# Shaping a nanobody against the tRNA-binding domain of methionine–tRNA ligase

A phenylalanine on one of the target's strands marked the binding site, forming a nonpolar patch with the leucine beside it amid largely charged surroundings. The target was the tRNA-binding domain of methionine–tRNA ligase from Methanosarcina acetivorans, and the binder was a nanobody (VHH) of 121 residues. Every structure and binding effect described here was computed, and none was measured.

Target sequence: DFAKLDIRVGKVLFVEPVKKSRKLLRVEVDIGEEKPRQLVAGMASYYTSEELVGKYVVVLANLKPAKLCGVESNGMMLAADDGGAIVAALMPDKEIKPGSRIR

Starting nanobody: EVQLVESGGGVVQPGGSLRLSCAASGFTSSIDVMYWYRQAAGIERELIASISRSGWALYVDSVKGRFTISRDNSENTMYLQMNSLRAEDTGLYYCAATVNRRRSGRPTFYWGQGTLVTVSS

A model of the two together, with the target as the first chain:
């Protein structure tokens, strides 16, 4: 059942706040595909663009596309949530090639 | 000594063009992603464009179609061609860059000093 999820390491290339939202970030990630993948993540209260760009994150890549505040999201950046006070993005302990599969 | 040095800022009329340059020196590892940020008076610095080592260029919506980011990896230099400039493009433009360390998921982020762009009549 876990094998049905397409979870990969992604390198964050670009982050900007989503207009008209206090909670959403538009994030472009390299997950080993021919073009960067656009995600929308509810992390603006926890991260600035400077804190995320260049980092390696964990991406669930096989979700149906969705629009959030008019911005298309083609996956989910995974994070741990302690019930509202802290949200922490999952990151590999060591640098690894973007697109590496989580198993 | 790692340095990022911006140049090319100046005063230009609305509708005009400027080309900014960012020269990187002192890096012992390959520069990964390079960025342009800008800061208008009284506002936090904002990311406006990035370019990966492989050449993927990414932009905020407000500059798409008007600004073009590029880089020359052999010279460790990045450029921002700014066309159709508007008054709201006025600000201090910063170059930034990341270098990945192979033993860490936390890249090192470096900043330049900024070059001033003023768009006014």
């Amino acid at each position: 059942d876990f094998a049905k999820l397409d979870i990969r390491v992604g390198k964050v290339l670009f982050v900007e706040p989503v207009k008209k939202s206090r909670k959403l970030l538009r994030v472009e990630v390299d997950i080993g595909e021919e073009k960067p993948r656009q995600l929308v993540a509810g992390m603006a209260s926890y991260y600035t663009s400077e804190e995320l760009v260049g980092k390696y994150v964990v991406v669930l890549a096989n979700l149906k596309p969705a629009k959030l505040c008019g911005v298309e999201s083609n996956g989910m950046m995974l994070a741990a949530d302690d019930g509202g006070a802290i949200v922490a993005a999952l990151m590999p302990d060591k640098e690894i090639k973007p697109g590496s599969r989580i198993r | 000594e790692v340095q990022l040095v911006e140049s090319g800022g100046g005063v230009v009329q609305p509708g005009g063009s400027l080309r900014l340059s960012c020269a990187a020196s002192g890096f012992t590892s390959s520069i990964d992603v390079m960025y342009w940020y800008r800061q208008a008076a009284g506002i936090e610095r904002e990311l406006i464009a990035s370019i990966s080592r492989s050449g993927w260029a990414l932009y905020v919506d407000s500059v798409k179609g008007r600004f073009t980011i590029s880089r020359d990896n052999s010279e460790n230099t990045m450029y921002l061609q700014m066309n159709s400039l508007r008054a709201e493009d006025t600000g201090l433009y910063y170059c930034a860059a990341t270098v990945n360390r192979r033993r860490s998921g936390r890249p090192t982020f470096y900043w330049g000093q900024g070059t001033l762009v003023t768009v006014s009549s």

Numbering runs sequentially along each chain, without an antibody scheme. All mutations were in the nanobody, and target residues are marked as such. Each round was built on, and compared with, the working design, meaning the best one up to that point.

At the start, CDR2 and nearby framework residues covered the nonpolar patch, target L13 and F14. CDR1 reached target K11 and V53, other framework residues met target E50 on a helix, and CDR3 ran along target V53 to Y56 and out to target E95.

## The strand face under CDR1 and CDR2

Round 1 tried W56Y+N100K, which came out far behind in the prediction. In CDR2, W56 had rested against target L13, D30, E34, K35 and P36, while N100 in CDR3 had hydrogen-bonded to target Y56. The variant could not be placed reliably on the target, so its contacts were unknown. The smaller ring, the new positive charge or both may have been responsible.

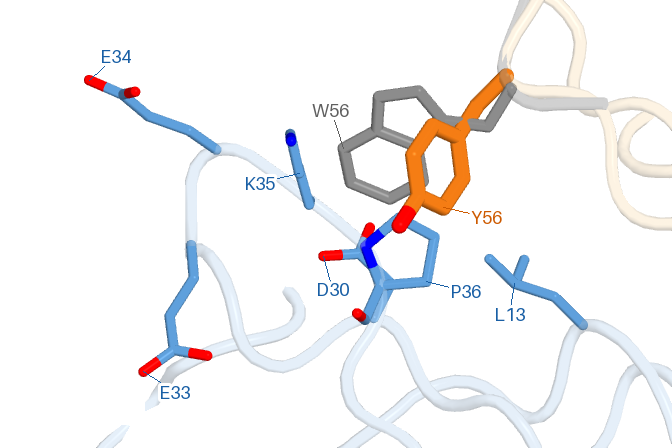
W56Y, laid onto the earlier design's pose, with the old side chain in gray, the new one in orange, and target L13, D30, E34, K35 and P36 in blue. Each close-up shows one of several predicted models, with close polar atoms joined by dashes; the text follows the consensus of the predictions, so the two can differ.

In round 2, D32Y brought a large predicted loss. This CDR1 aspartate had lain against target K11 and formed a salt bridge with it, and with tyrosine no dependable binding arrangement emerged. A bulky neutral ring cannot pair with a lysine's charge as a carboxylate does, which suggests that the small acid helped to position the binder.

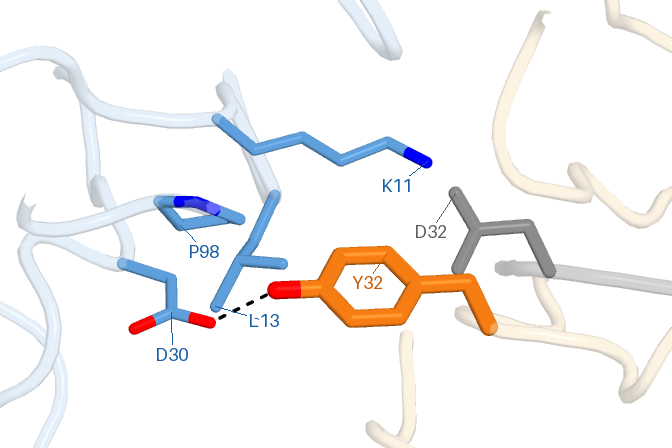
D32Y beside target K11, L13, D30 and P98.

L58H+T98Y, in round 3, was far inferior by the score. L58 in CDR2 had nestled among target L13, F14, E28 and P36, whereas T98 in CDR3 had only grazed target G54. Histidine put a polar ring at a largely nonpolar contact and tyrosine added bulk, but the modelled complex was too uncertain to show what either did.

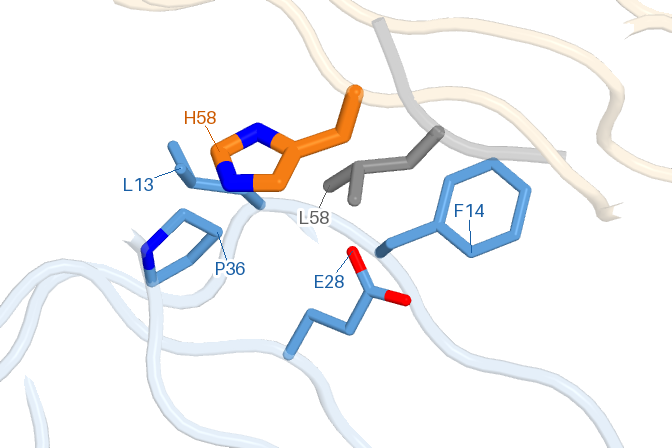
L58H among target L13, F14, E28 and P36.

Round 4 made L58Y alone, and it fell far behind in the prediction. Replacing the leucine that met target L13 and F14 was enough to leave the binder's placement unresolved. The spot probably suited a compact, branched side chain better than a long, flat one.

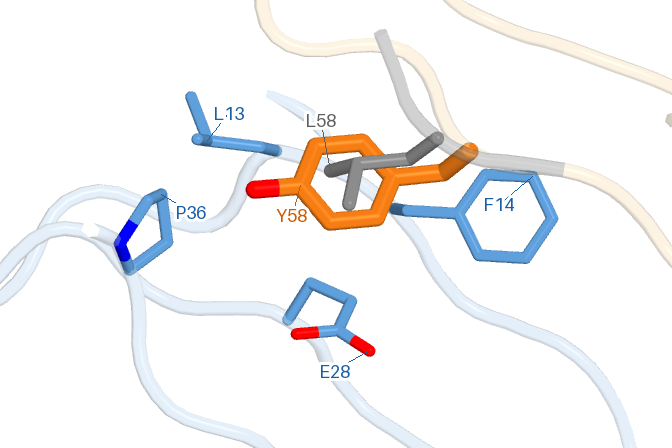
L58Y with target L13, F14, E28 and P36.

Round 5 combined Y35L+L58T+R101Y, for a large predicted loss. Beforehand, Y35 in CDR1 had leaned on target V53, L58 had covered the nonpolar patch, and R101 in CDR3 had just brushed target E95. No trustworthy complex was found afterwards. Threonine may have been too short and polar to stand in for leucine, although its effect could not be separated from the other two.

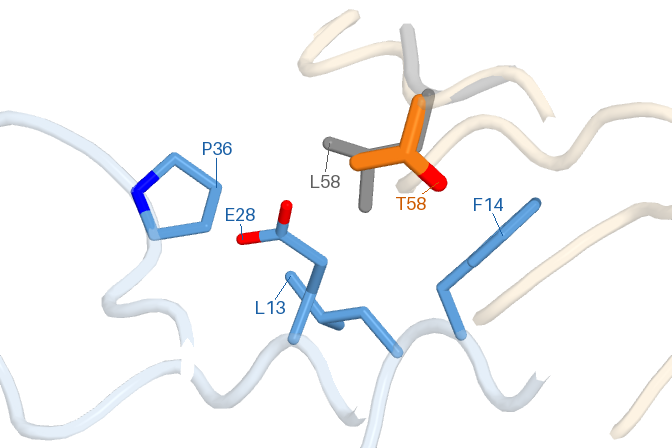
L58T, laid onto the earlier design's pose, near target L13, F14, E28 and P36.

## CDR3 and the neighbouring strand contacts

With G105N, round 6 came out ahead in the prediction. The CDR3 glycine had only skimmed target K55, Y56, P92 and D93. Asparagine hydrogen-bonded to the backbone of target Y56 and P92 and settled against target Y56, D93 and K94, while its own backbone bonded to that of target D93.

An amide can both donate and accept hydrogen bonds, and here it apparently tied CDR3 to a strand and a loop of the target at once. One possible cost appeared, as the binder's R103 now lay near the likewise positive target K94. G105N entered the working design.

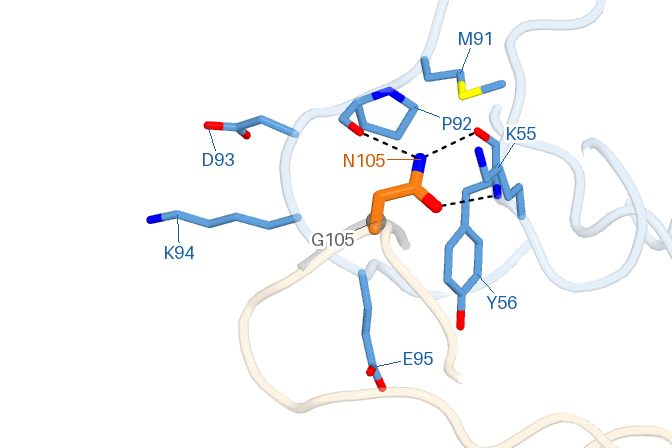
G105N with target K55, Y56 and the loop from M91 to E95.

Round 7 introduced Y35D+S52D+Y59H and was far inferior by the score. Y35 had covered target V53, and in CDR2, S52 had lightly touched target L13 while the backbone of Y59 hydrogen-bonded to target R26. The variant had no reliable placement. Carboxylates are costly to bury beside nonpolar residues, which is a plausible cause, but Y59H may also have contributed.

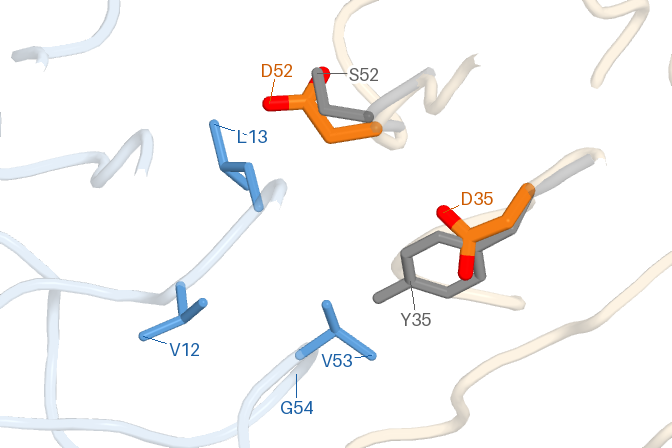
Y35D+S52D, laid onto the earlier design's pose, near target V12, L13, V53 and G54.

The CDR3 pair R103G+S104T gave a predicted gain in round 8. Glycine removed the positive charge next to target K94 and made only glancing contact with target D93, K94 and E95. Position 104 formed the same main-chain hydrogen bond with target E95 whether it held serine or threonine. Relief of charge repulsion was a likely explanation, though neither mutation was tested alone. Both were carried forward.

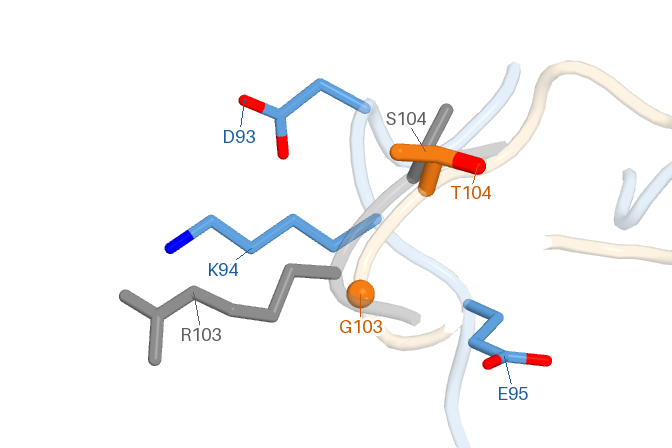
R103G+S104T alongside target D93, K94 and E95.

Round 9, V33I+N100Q+T104S, proved superior by the score. In CDR1, valine had scarcely reached target L13, and isoleucine now sat against it. N100 by this stage made only faint contacts, whereas glutamine hydrogen-bonded to the backbone of target G54 and lay against target Y56. Position 104 returned to serine and kept its main-chain bond.

Elsewhere, F109 gained contact with target E50 as Y37 lost it, and W56 drew away from target E34. An extra carbon at each of positions 33 and 100 may have closed small gaps, but the credit belonged to the set. All three mutations joined the working design.

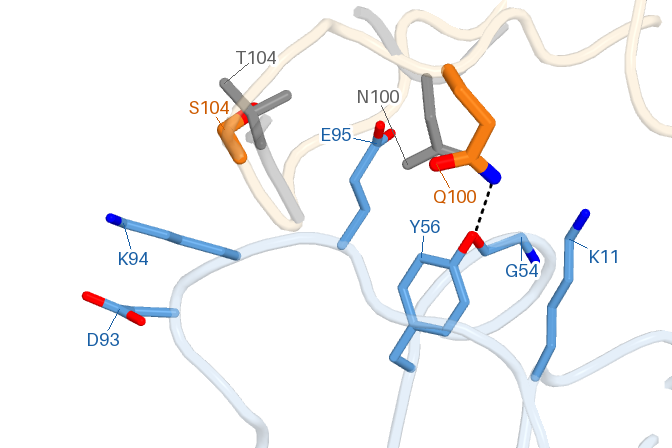
N100Q+T104S with target K11, G54, Y56, D93, K94 and E95.

In round 10, I33K+N105Y produced a large predicted loss. I33 had lain on target L13, and N105 had linked the backbones of target Y56 and P92. One mutation put a charge at a nonpolar contact and the other exchanged the amide for a large ring. Either could explain why no convincing complex was modelled.

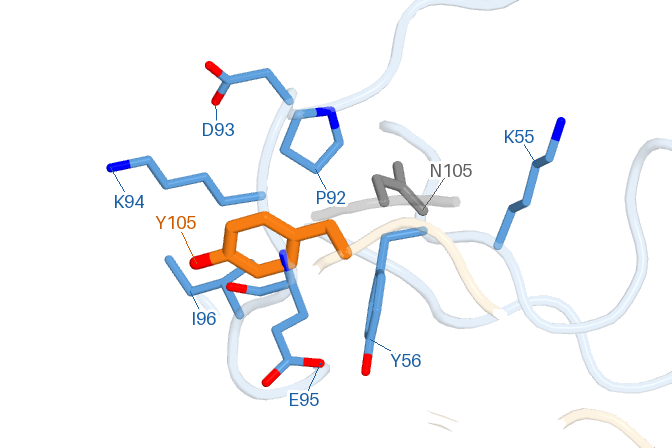
N105Y, laid onto the earlier design's pose, near target K55, Y56 and P92 to I96.

Round 11 tested W56F+Q100A+N105A, which finished far behind in the prediction. The binder adopted a different pose, in which F56 met target F14, E16 and S49 instead of the tryptophan's partners, target L13, D30, K35 and P36. Neither alanine kept a steady hold on the target. Removing both amides while shrinking the ring probably left too little to maintain the earlier orientation.

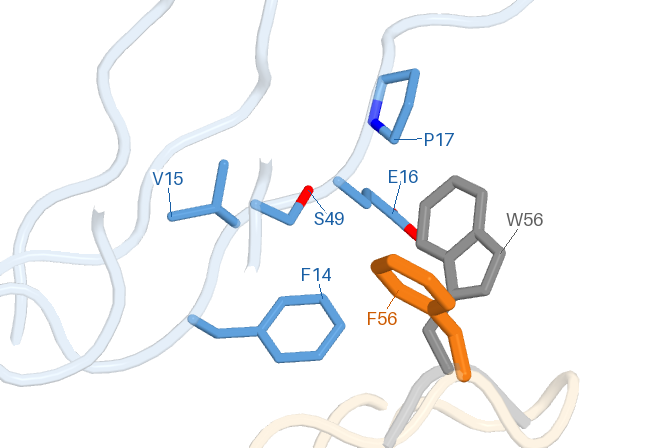
W56F, with the earlier binder laid onto the variant's pose, near target F14, V15, E16, P17 and S49.

## The surface between target L13 and P36

L58W, the sole mutation of round 12, was far inferior by the score. Leucine had fitted among target L13, F14, E28 and P36, but with tryptophan the binder could not be positioned with any certainty. Since tryptophan is also hydrophobic, the result suggested that size and shape mattered here, in keeping with L58Y.

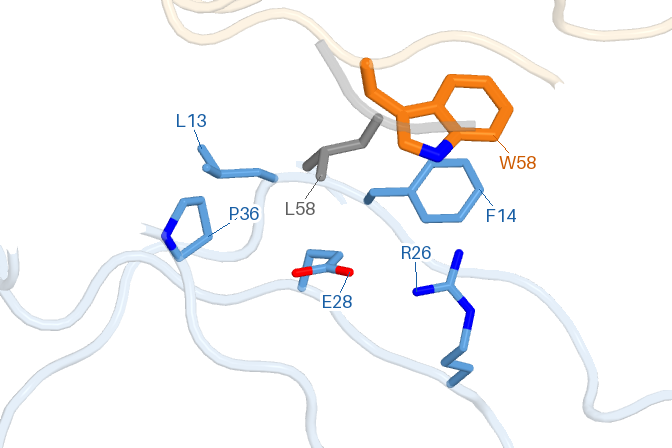
L58W among target L13, F14, R26, E28 and P36.

Round 13 made W56D and came out behind in the prediction. Where tryptophan had spread over target L13, D30, K35 and P36, aspartate reached only the proline. The main-chain bond between S104 and target E95 also disappeared. The broad ring seemed valuable for the surface it covered, and an acid near target D30 may have added repulsion.

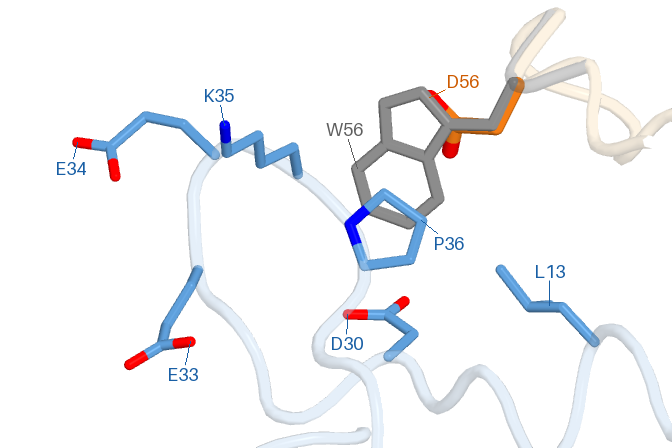
W56D beside target L13, D30 and the loop from E33 to P36.

## From target E50 across the strands to D93

F109K led to a predicted loss in round 14. The CDR3 phenylalanine had lain across target E50 and V53. Lysine hardly reached target E50 and formed no salt bridge, despite its opposite charge. Framework residues Y37 and L47 lost their contacts with target S49, while Y37 regained target E50 and W56 regained target E34. A ring covering this surface appeared to be worth more than a nearby complementary charge.

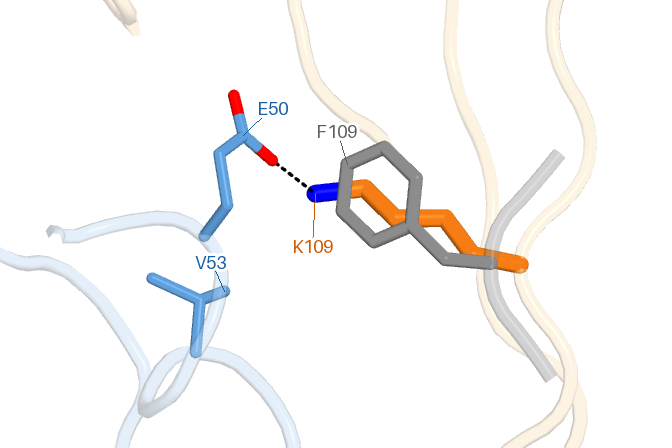
F109K next to target E50 and V53.

In round 15, T98Q was inferior by the score. Threonine had only brushed target V53 and G54, and glutamine made fuller contact with that glycine. Y37 came against target E50, R45 formed a salt bridge with the same residue, and W56 bonded to the backbone of target E34.

However, Q100 lost its hydrogen bond to target G54, Y37 lost its bond to target S49, and F109 left target E50. The longer side chain may have displaced Q100 and shifted the interface, trading useful contacts for less useful ones.

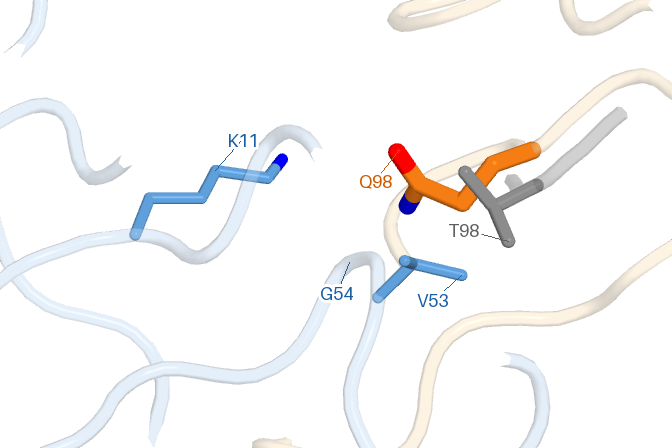
T98Q with target K11, V53 and G54.

Round 16 paired Y35W+R102Y and landed far behind in the prediction. W35 stayed against target V53 and added a hydrogen bond to the backbone of target L13, and Y37 picked up target E50. In CDR3, R102 had grazed target E95, but tyrosine found no lasting partner. Q100 also came off target Y56, and S104 lost its bond to target E95. CDR3 may have loosened, though the contacts did not fully explain so large a loss.

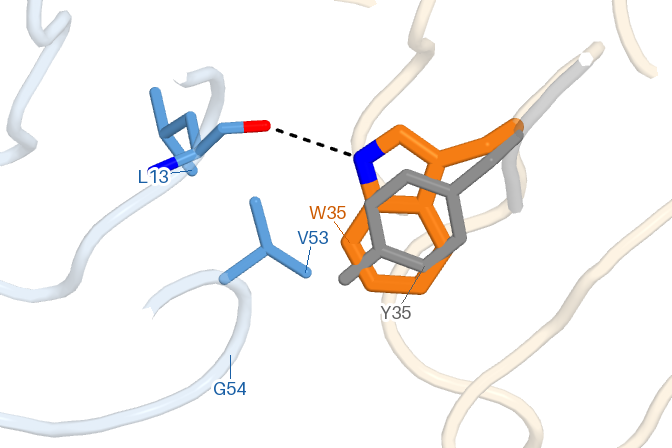
Y35W near target L13, V53 and G54.

For L58W+F109Y, round 17 returned a large predicted loss. L58 had sat on the nonpolar patch and F109 on target E50 and V53, and the variant yielded no credible complex. L58W had done the same alone, so little could be learned about tyrosine at position 109.

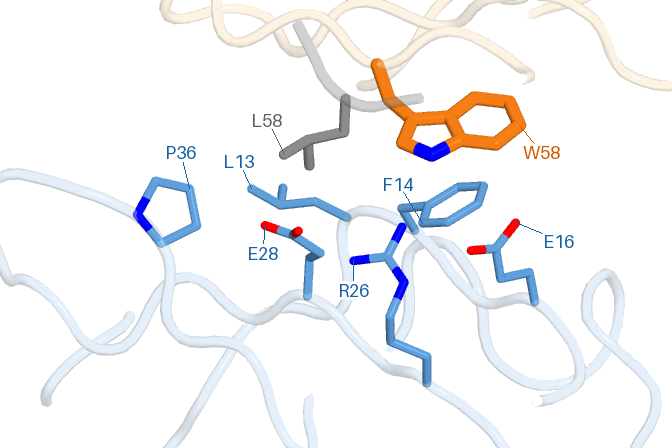
L58W with target L13, F14, E16, R26, E28 and P36.

Round 18 applied N105G, restoring the original glycine, and came out behind in the prediction. The main-chain bond to target D93 survived, but the amide's bonds to target Y56 and P92 went, along with its packing. Q100 and S104 lost their hydrogen bonds and L47 left target S49, although D32 gained packing against target K11. Together with round 6, this suggested that N105 both gripped the target and steadied the rest of CDR3.

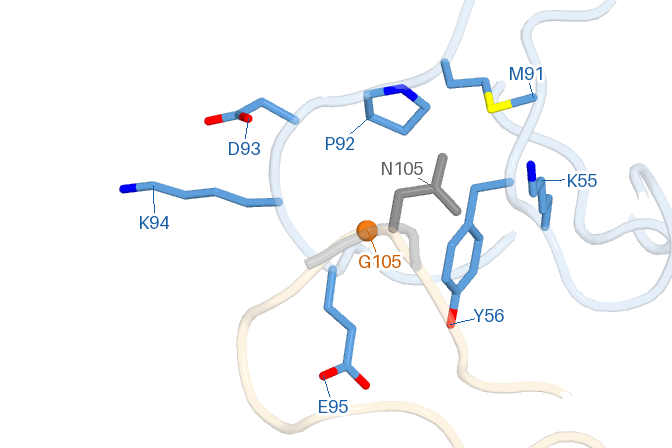
N105G with target K55, Y56 and the loop from M91 to E95.

## The whole interface

The best design overall was that of round 9, which differed from the start by V33I+N100Q+R103G+G105N. It came out far ahead of the starting nanobody in the prediction, and its interface was modelled with confidence.

Final nanobody: EVQLVESGGGVVQPGGSLRLSCAASGFTSSIDIMYWYRQAAGIERELIASISRSGWALYVDSVKGRFTISRDNSENTMYLQMNSLRAEDTGLYYCAATVQRRGSNRPTFYWGQGTLVTVSS

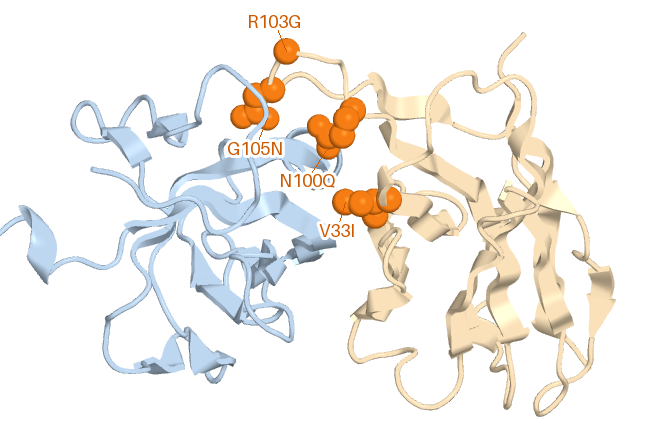
The whole final complex, with the target in pale blue, the binder in pale orange and the side chains that differ from the start as orange spheres.

On the strand face, the predictions favored a compact leucine at position 58 against target L13 and F14, a broad tryptophan at 56 spanning target L13 to P36, and an aspartate at 32 opposite target K11. Toward the helix, they favored phenylalanine at 109 over target E50 and V53, in a design that also kept Y35 and W111 on that surface.

In CDR3, the clearest preference was for asparagine at 105, bonding to the backbone of target Y56 and P92. Glutamine at 100 and glycine at 103, like isoleucine at 33 in CDR1, were favored only as parts of combinations. Position 104 bonded through its main chain with either serine or threonine.

The predictions argued against large rings at 58, tyrosine at 32, aspartate at 56, lysine at 109, glutamine at 98 and removal of the amide at 105. Less directly, they discouraged new charges against target L13 and V53, and a positive side chain beside target K94.